A phenylalanine on a loop, close in sequence to a helix bearing two more, marked one edge of the binding site on the coenzyme Q-binding protein COQ10 START domain-containing protein of a Planctomycetota bacterium. A helical minibinder of 94 residues was varied against this site. Structures and changes in binding alike came from computer prediction, and none was measured at the bench.

The target sequence was: MYRASREFVEDQVPPEVLLDVVYDVAAYPQFVRGVRRVEVLEDDGQRVLARFTAGVAGLEFQYTLECERDERAVRWRRVAGDFRAAEGRLVHLGGQRFLYENAMDPGFAVPGFAVRFVLERSLPRLIREFRERARERVAQPGAPPGR

The starting binder was: DDDDDEKEDEIIDLFMANLIAMKDAYKQLDNKDEDEADLIIDMMEDIKDVYDEYIDKFKDNDDDDEIIDILEEMSKELKSIFKDFKRKFKRRRR

Predicted complex (target, then binder):
């Protein structure tokens, strides 16, 4: 199992908004690079089971994730599909600090450094995508200005 | 800086494309004739040889600019391997 993690600060949105963005997997095709389609199979507000289609160029892979949330974290794991294992989490550490972690096992012969590179080096963009989406949600117009 | 991040994203996409292609190749081995399986095995061996050539350059390396340069060299070799495989695989499917 190859694993990568990154702590970050998000100071422009309430923590629950960022957790909501990560839990809202049906919206990922709108803003997450490489996610083409998400089909929600079950969702009770605290647990979602969804089939993802993701890819690059003309190539695709598919997997099913089980995502669970509480007031401090969103956690996910692969339960079916391509590759052997995948899991991760976004955890609110307190204040404005968060930890994002992803892990995977491809399940076939490939050099471990290539898997680690994809995991470690793709984290900054993924975190930016979630943060930008969360900021967009907060920036939506509310009540008209009093002027 | 941001230019290095954009270049890194393109290289990451190349590595991800390689992983997806290998996944598809492994899934197809059970349903392919011996010639197609041999081509897939040959490609995987060539990819492994490229990674073995470069793996020591990545060990304990914390210089991002150097890592990007090494990945650009590897990407050229990997692209050549996939191009050769696509050409050979297309010929055999006549």

The binder's first helix made most of the contacts. Its Met16 and Ile20 shared a patch formed by target Leu59, Phe61 and Phe83, while its Leu19, Met22 and Tyr26 gathered around the target's loop phenylalanine, Phe108. Salt bridges flanked this nonpolar stretch: binder Glu8, Asp9 and Asp13 paired with target Arg121, Arg125 and Arg33, respectively, and binder Lys23 and Lys27 with target Asp82. Each mutant was compared with its parent, the best design up to that point.

The I20Y/F58A mutant was predicted to bind more weakly than the starting design. Binder Ile20 had rested against target Leu59 and Phe61, and binder Phe58 against target Phe113. The mutant could not be placed reliably, so crowding by tyrosine and the loss of an aromatic contact were only possible explanations.

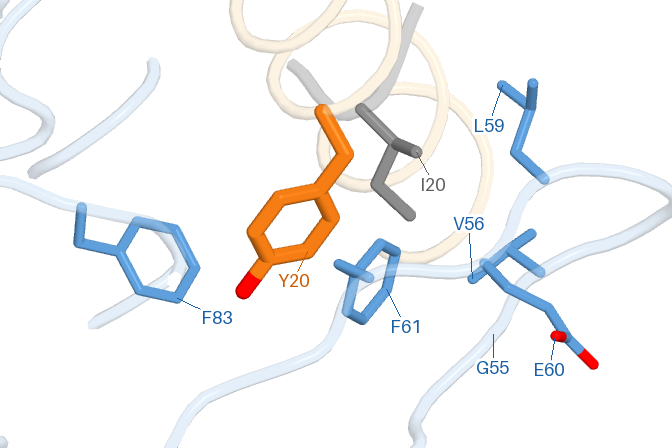
I20Y is shown with target Leu59, Phe61 and Phe83, the old side chain in gray, the new one in orange and target residues in blue. These views use one predicted model apiece and draw its polar contacts as dashes; a bond that most other predictions lack is treated as absent in the text.

I20D/M22I was expected to hurt. It put a carboxylate where isoleucine had covered target Leu59 and Phe61, and a branched side chain where methionine had reached target Phe108 and Val110. Burying a charge is usually costly, but no dependable pose emerged, and neither mutation was tested alone.

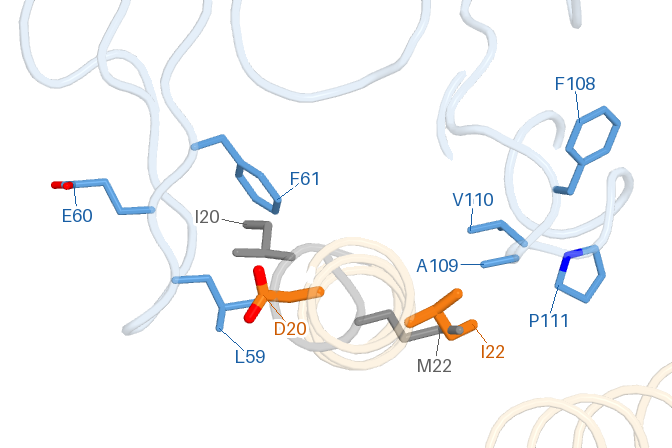
I20D and M22I appear with target Leu59, Phe61, Phe108 and Val110.

K27N/L71Y was predicted to be harmless, though without benefit, and was not kept. Binder Asn27 only grazed target Asp82, where lysine had formed a salt bridge, and binder position 71 made no lasting target contact with either side chain. The bridge seemed dispensable, perhaps because binder Lys23 also paired with that aspartate.

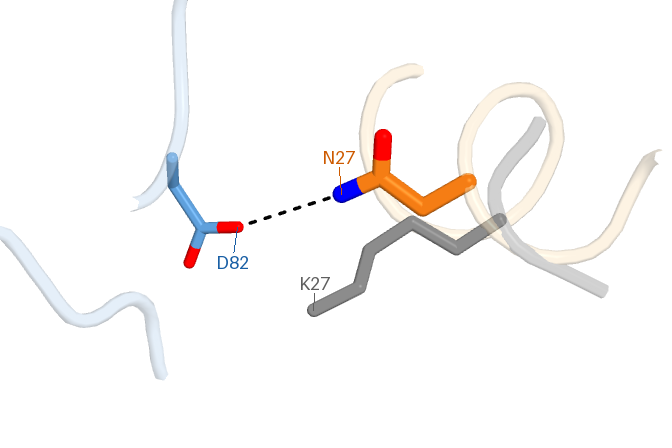
K27N is drawn beside target Asp82.

With F15R/M74F, the modelled interface deteriorated. Binder Phe15 had lain against Ala114 and Phe117 of the target helix, whereas binder Met74 had no consistent target partner. Arginine was plausibly a poor match for that nonpolar surface, although the mutant's placement was uncertain and the second mutation may have contributed.

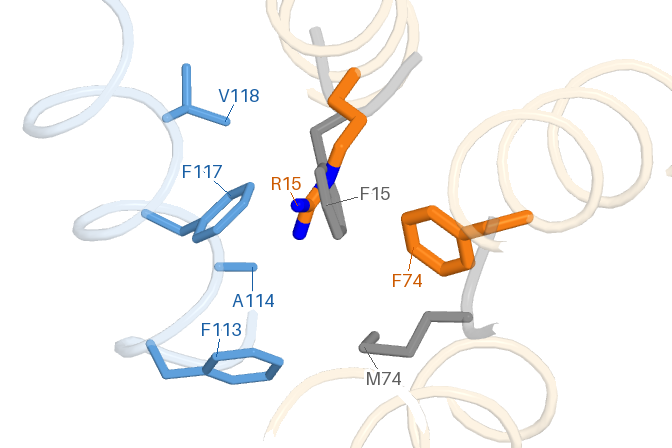
F15R and M74F are shown with target Phe113, Ala114, Phe117 and Val118.

E8A/A17G was predicted to impair binding. The first mutation removed the binder's salt bridge to target Arg121. The second removed a methyl group that skimmed target Val56 and Leu59, leaving a glycine, which tends to destabilize helices. No trustworthy pose was available to distinguish these costs.

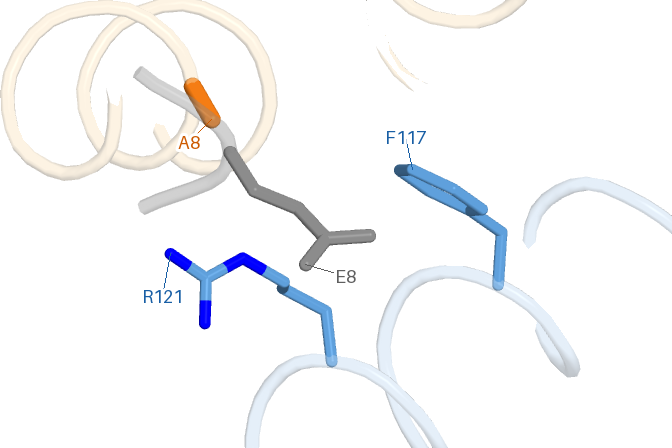
E8A appears with target Phe117 and Arg121.

The single mutation D24S was predicted to be harmful. Binder Asp24 had only brushed target Leu59, and the serine mutant had no well-defined position on the target. The contacts did not explain this result.

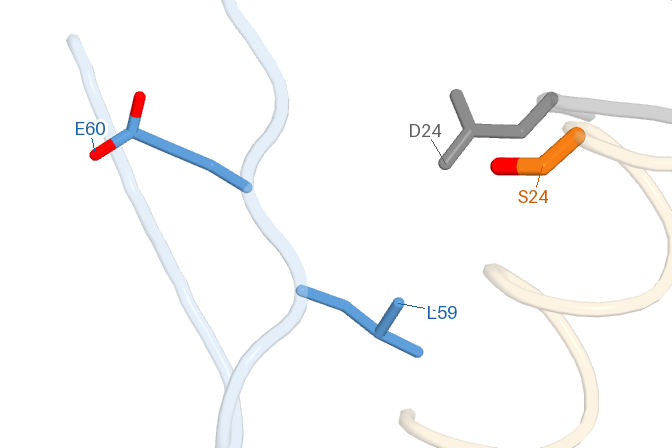
D24S is drawn with target Leu59 and Glu60.

K23R/D64E was predicted to weaken binding, although both charges were conserved. Binder Lys23 had paired with target Asp82, hydrogen-bonded to the backbone of target Glu60 and leaned on target Phe83 and Phe108, while binder Asp64 lay in a loop with no regular target contact. The broader guanidinium group may have fitted lysine's niche poorly, but the new arrangement was too uncertain to show this.

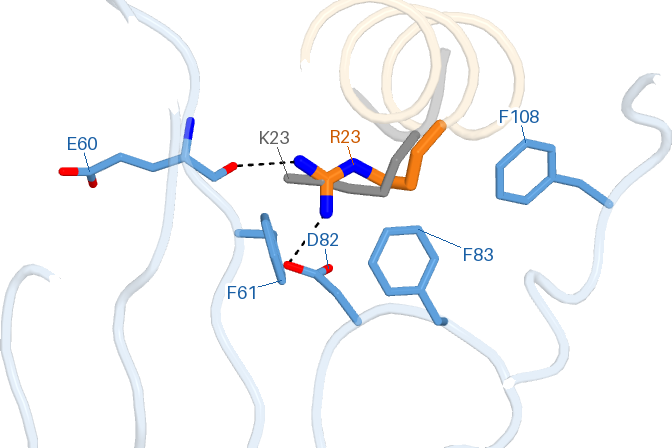
K23R is shown among target Glu60, Asp82, Phe83 and Phe108.

D9H left predicted binding about the same, and the starting design remained the parent. The binder's new histidine still touched target Arg33 and Arg125, but the salt bridge to the latter was gone. A negative charge therefore appeared unnecessary here.

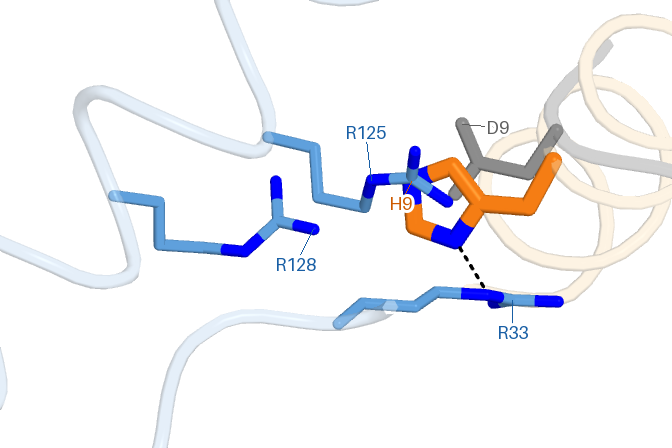
D9H appears with target Arg33, Arg125 and Arg128.

The modelled interface deteriorated with E8A/I20V, and no reliable pose was obtained. The binder gave up its bridge to target Arg121 and shortened the side chain covering target Leu59 and Phe61. Both mutants lacking binder Glu8 and all three lacking Ile20 had thus fared poorly, though always with a second mutation present.

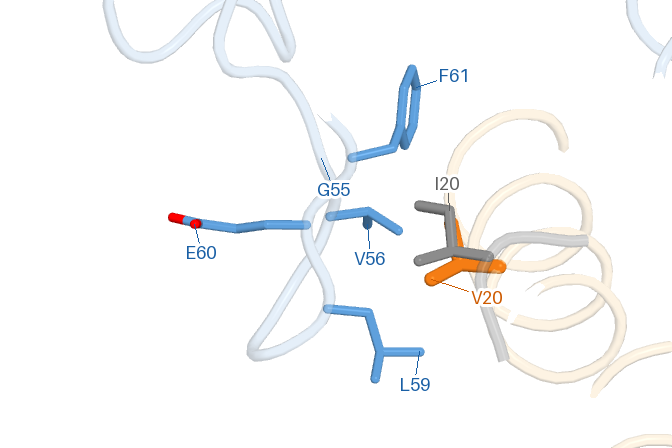
I20V is drawn with target Val56, Leu59 and Phe61.

D9L/M16R was expected to hurt severely. Binder Asp9 had paired with target Arg125, and binder Met16 had nestled against target Phe61 and Phe83. Since histidine had been tolerated at position 9, suspicion fell on driving a charged arginine into the aromatic patch. Leucine was not tested separately, however, and the mutant could not be positioned with confidence.

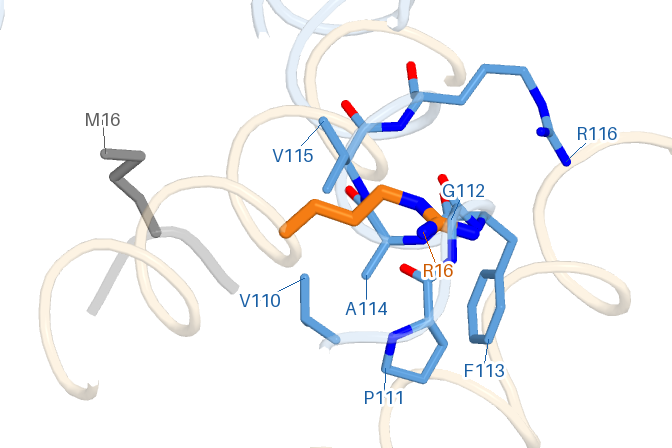
M16R is shown with the mutant laid onto the parent's pose, alongside target residues Val110 through Arg116.

L19I/I67E was predicted to improve binding, and this mutant became the parent. Binder Leu19 had contacted target Phe108 and Val110, whereas isoleucine met target Phe83, Ala114 and Val115. On the binder's third helix, Glu67 formed a salt bridge with target Arg121 from a position that previously had no stable contact. The rearranged packing, the new charge pair or both could have supplied the gain.

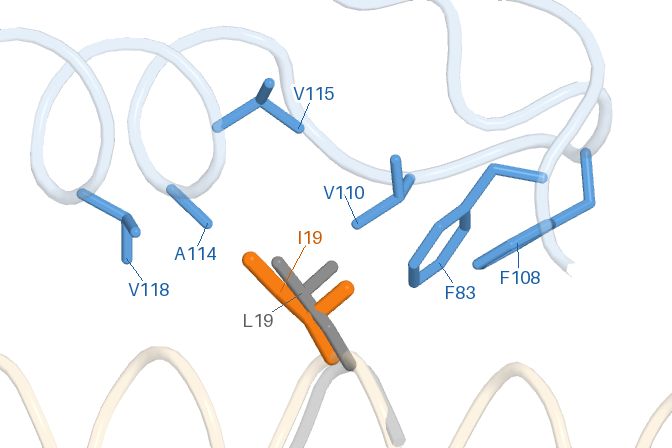
L19I appears with target Phe83, Phe108, Val110, Ala114 and Val115.

Adding D9Q/L39E was expected to help, and both mutations were carried forward. Binder Gln9 replaced the salt bridge to target Arg125 with a hydrogen bond and also reached target Arg33, as suited a longer polar side chain. Position 39, on the binder's second helix, had no persistent target contact before or after. Elsewhere, binder Met22 regained target Phe108 and binder Lys23 its hydrogen bond to target Glu60, while other contacts lapsed, including that of binder Met16 with target Phe83. Neither mutation could be credited alone.

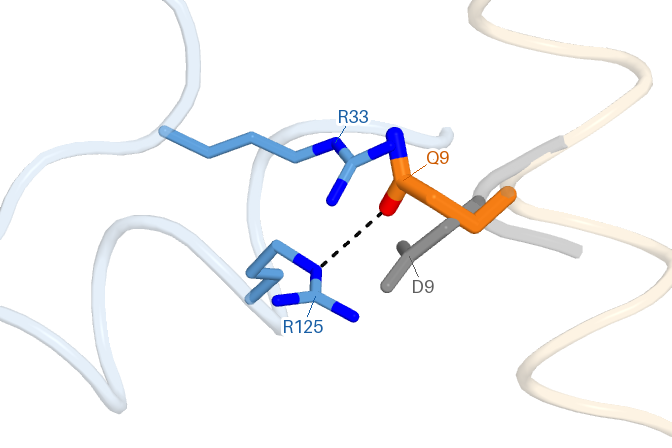
D9Q is drawn with target Arg33 and Arg125.

A17M was predicted to strengthen binding and gave the next parent. Where the binder's alanine had scarcely reached target Val56 and Leu59, methionine lay against both and against Ala57. Its long, flexible side chain probably covered nonpolar surface that had gone unused. The binder's third helix also engaged, with Ile70 meeting target Phe113 and Phe117, although binder Met22 and Tyr51 lost touch with target Pro111.

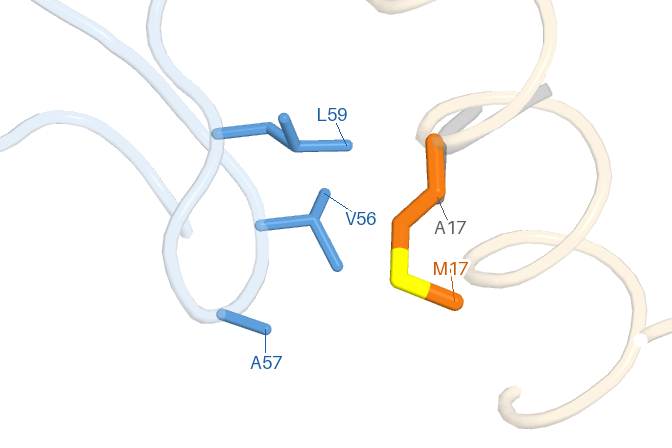
A17M is shown with target Val56, Ala57 and Leu59.

M16T/M22A was predicted to impair binding and was set aside. Binder Thr16 kept methionine's contact with target Val56 but lost target Phe61, while binder Ala22 still touched target Phe108. Binder Ile70 also parted from target Phe113 and Phe117. Threonine may have been too short and polar for the aromatic patch, a reading consistent with the earlier arginine mutant in suggesting a need for hydrophobic reach at position 16.

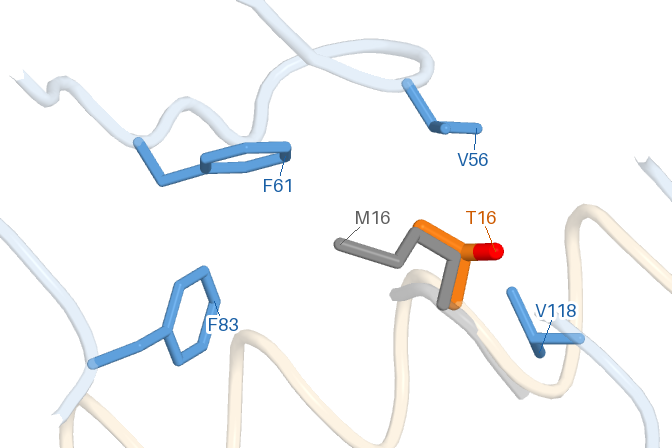
M16T appears with target Val56, Phe61, Phe83 and Val118.

With E77Y, the modelled interface deteriorated sharply, and the parent was retained. Glu77, on the binder's third helix, had lain against target Pro111 and Phe113. Tyrosine instead contacted target Val110 and Pro111 and hydrogen-bonded to the backbone of Ala109 and Val110. Meanwhile, binder Lys23 lost its hydrogen bond to target Glu60, and binder Ile12 and Phe15 lost target Phe117 and Phe113, respectively. Despite some new contacts elsewhere, the grip on the loop apparently came at the expense of the first helix.

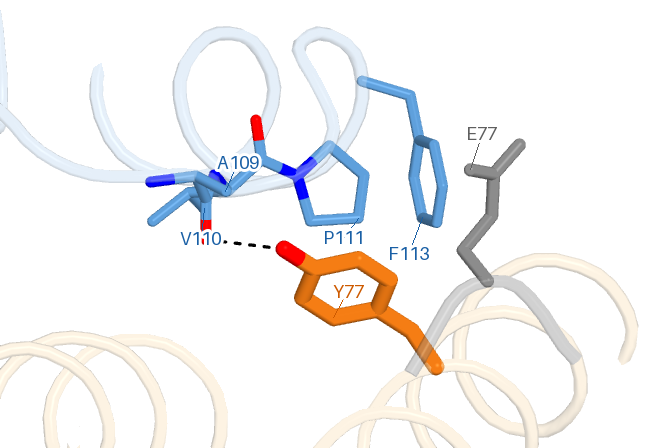
E77Y is drawn with target Ala109, Val110, Pro111 and Phe113.

The combination M22A/E77Y was predicted to improve binding and was kept. Binder Tyr77 again traded target Phe113 for the loop, lying along target Ala109, Val110 and Pro111 and hydrogen-bonding to the backbone of Ala109. Binder Ala22 preserved the contact with target Phe108, and binder Ile12, Phe15 and Met16 all gained target Val118, although binder Ile81 left the loop. Because this mutant differed from the preceding one only by M22A, the tyrosine's value depended on position 22. The smaller alanine may have made room for the ring to engage the loop without unsettling the first helix.

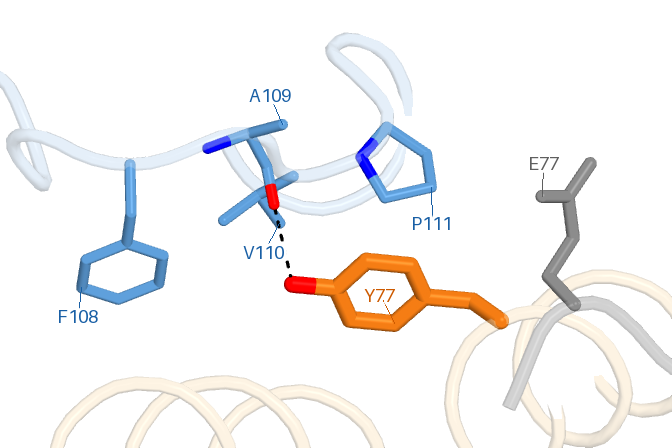
E77Y is shown with the parent laid onto the new pose, beside target Phe108, Ala109, Val110 and Pro111.

This mutant was the best design overall and was predicted to bind far better than the start, with a confidently modelled interface. It carried D9Q/A17M/L19I/M22A/L39E/I67E/E77Y.

Its sequence was: DDDDDEKEQEIIDLFMMNIIAAKDAYKQLDNKDEDEADEIIDMMEDIKDVYDEYIDKFKDNDDDDEEIDILEEMSKYLKSIFKDFKRKFKRRRR

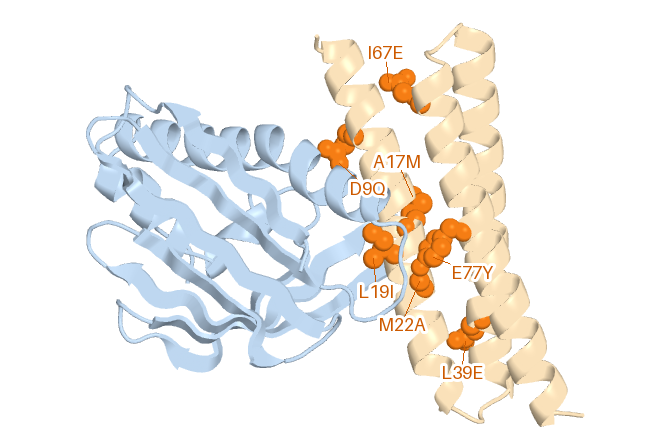
The whole final complex is shown with the target in pale blue, the binder in pale orange and the side chains that differ from the start as orange spheres.

Taken together, the predictions favored a continuous hydrophobic face on the binder's first helix. Its Ile12 and Phe15 covered the target helix around Phe117 and Val118, its Met16, Met17 and Ile20 covered target Val56, Leu59 and Phe61, and its Ile19 met target Phe83 and Val110. The clearest single gain came from a long nonpolar side chain at binder position 17. Around this face, the favored design kept acids at binder positions 8 and 13 for target Arg121 and Arg33, and lysine at 23 for target Asp82 and the Glu60 backbone, while neutral polar residues were acceptable at binder positions 9 and 27. The binder's third helix added nonpolar Ile70 and Met74 against target Phe113, and Tyr77 against the target loop.

The predictions disfavored mutants that placed charge at binder positions 15, 16 or 20, shortened Met16, resized Ile20, or replaced Glu8 or Lys23, although all of this evidence came from paired mutations. Serine in place of binder Asp24 was disfavored on its own, for no evident reason. Tyrosine at binder position 77 was favored with a small alanine at 22, and strongly disfavored while methionine remained there.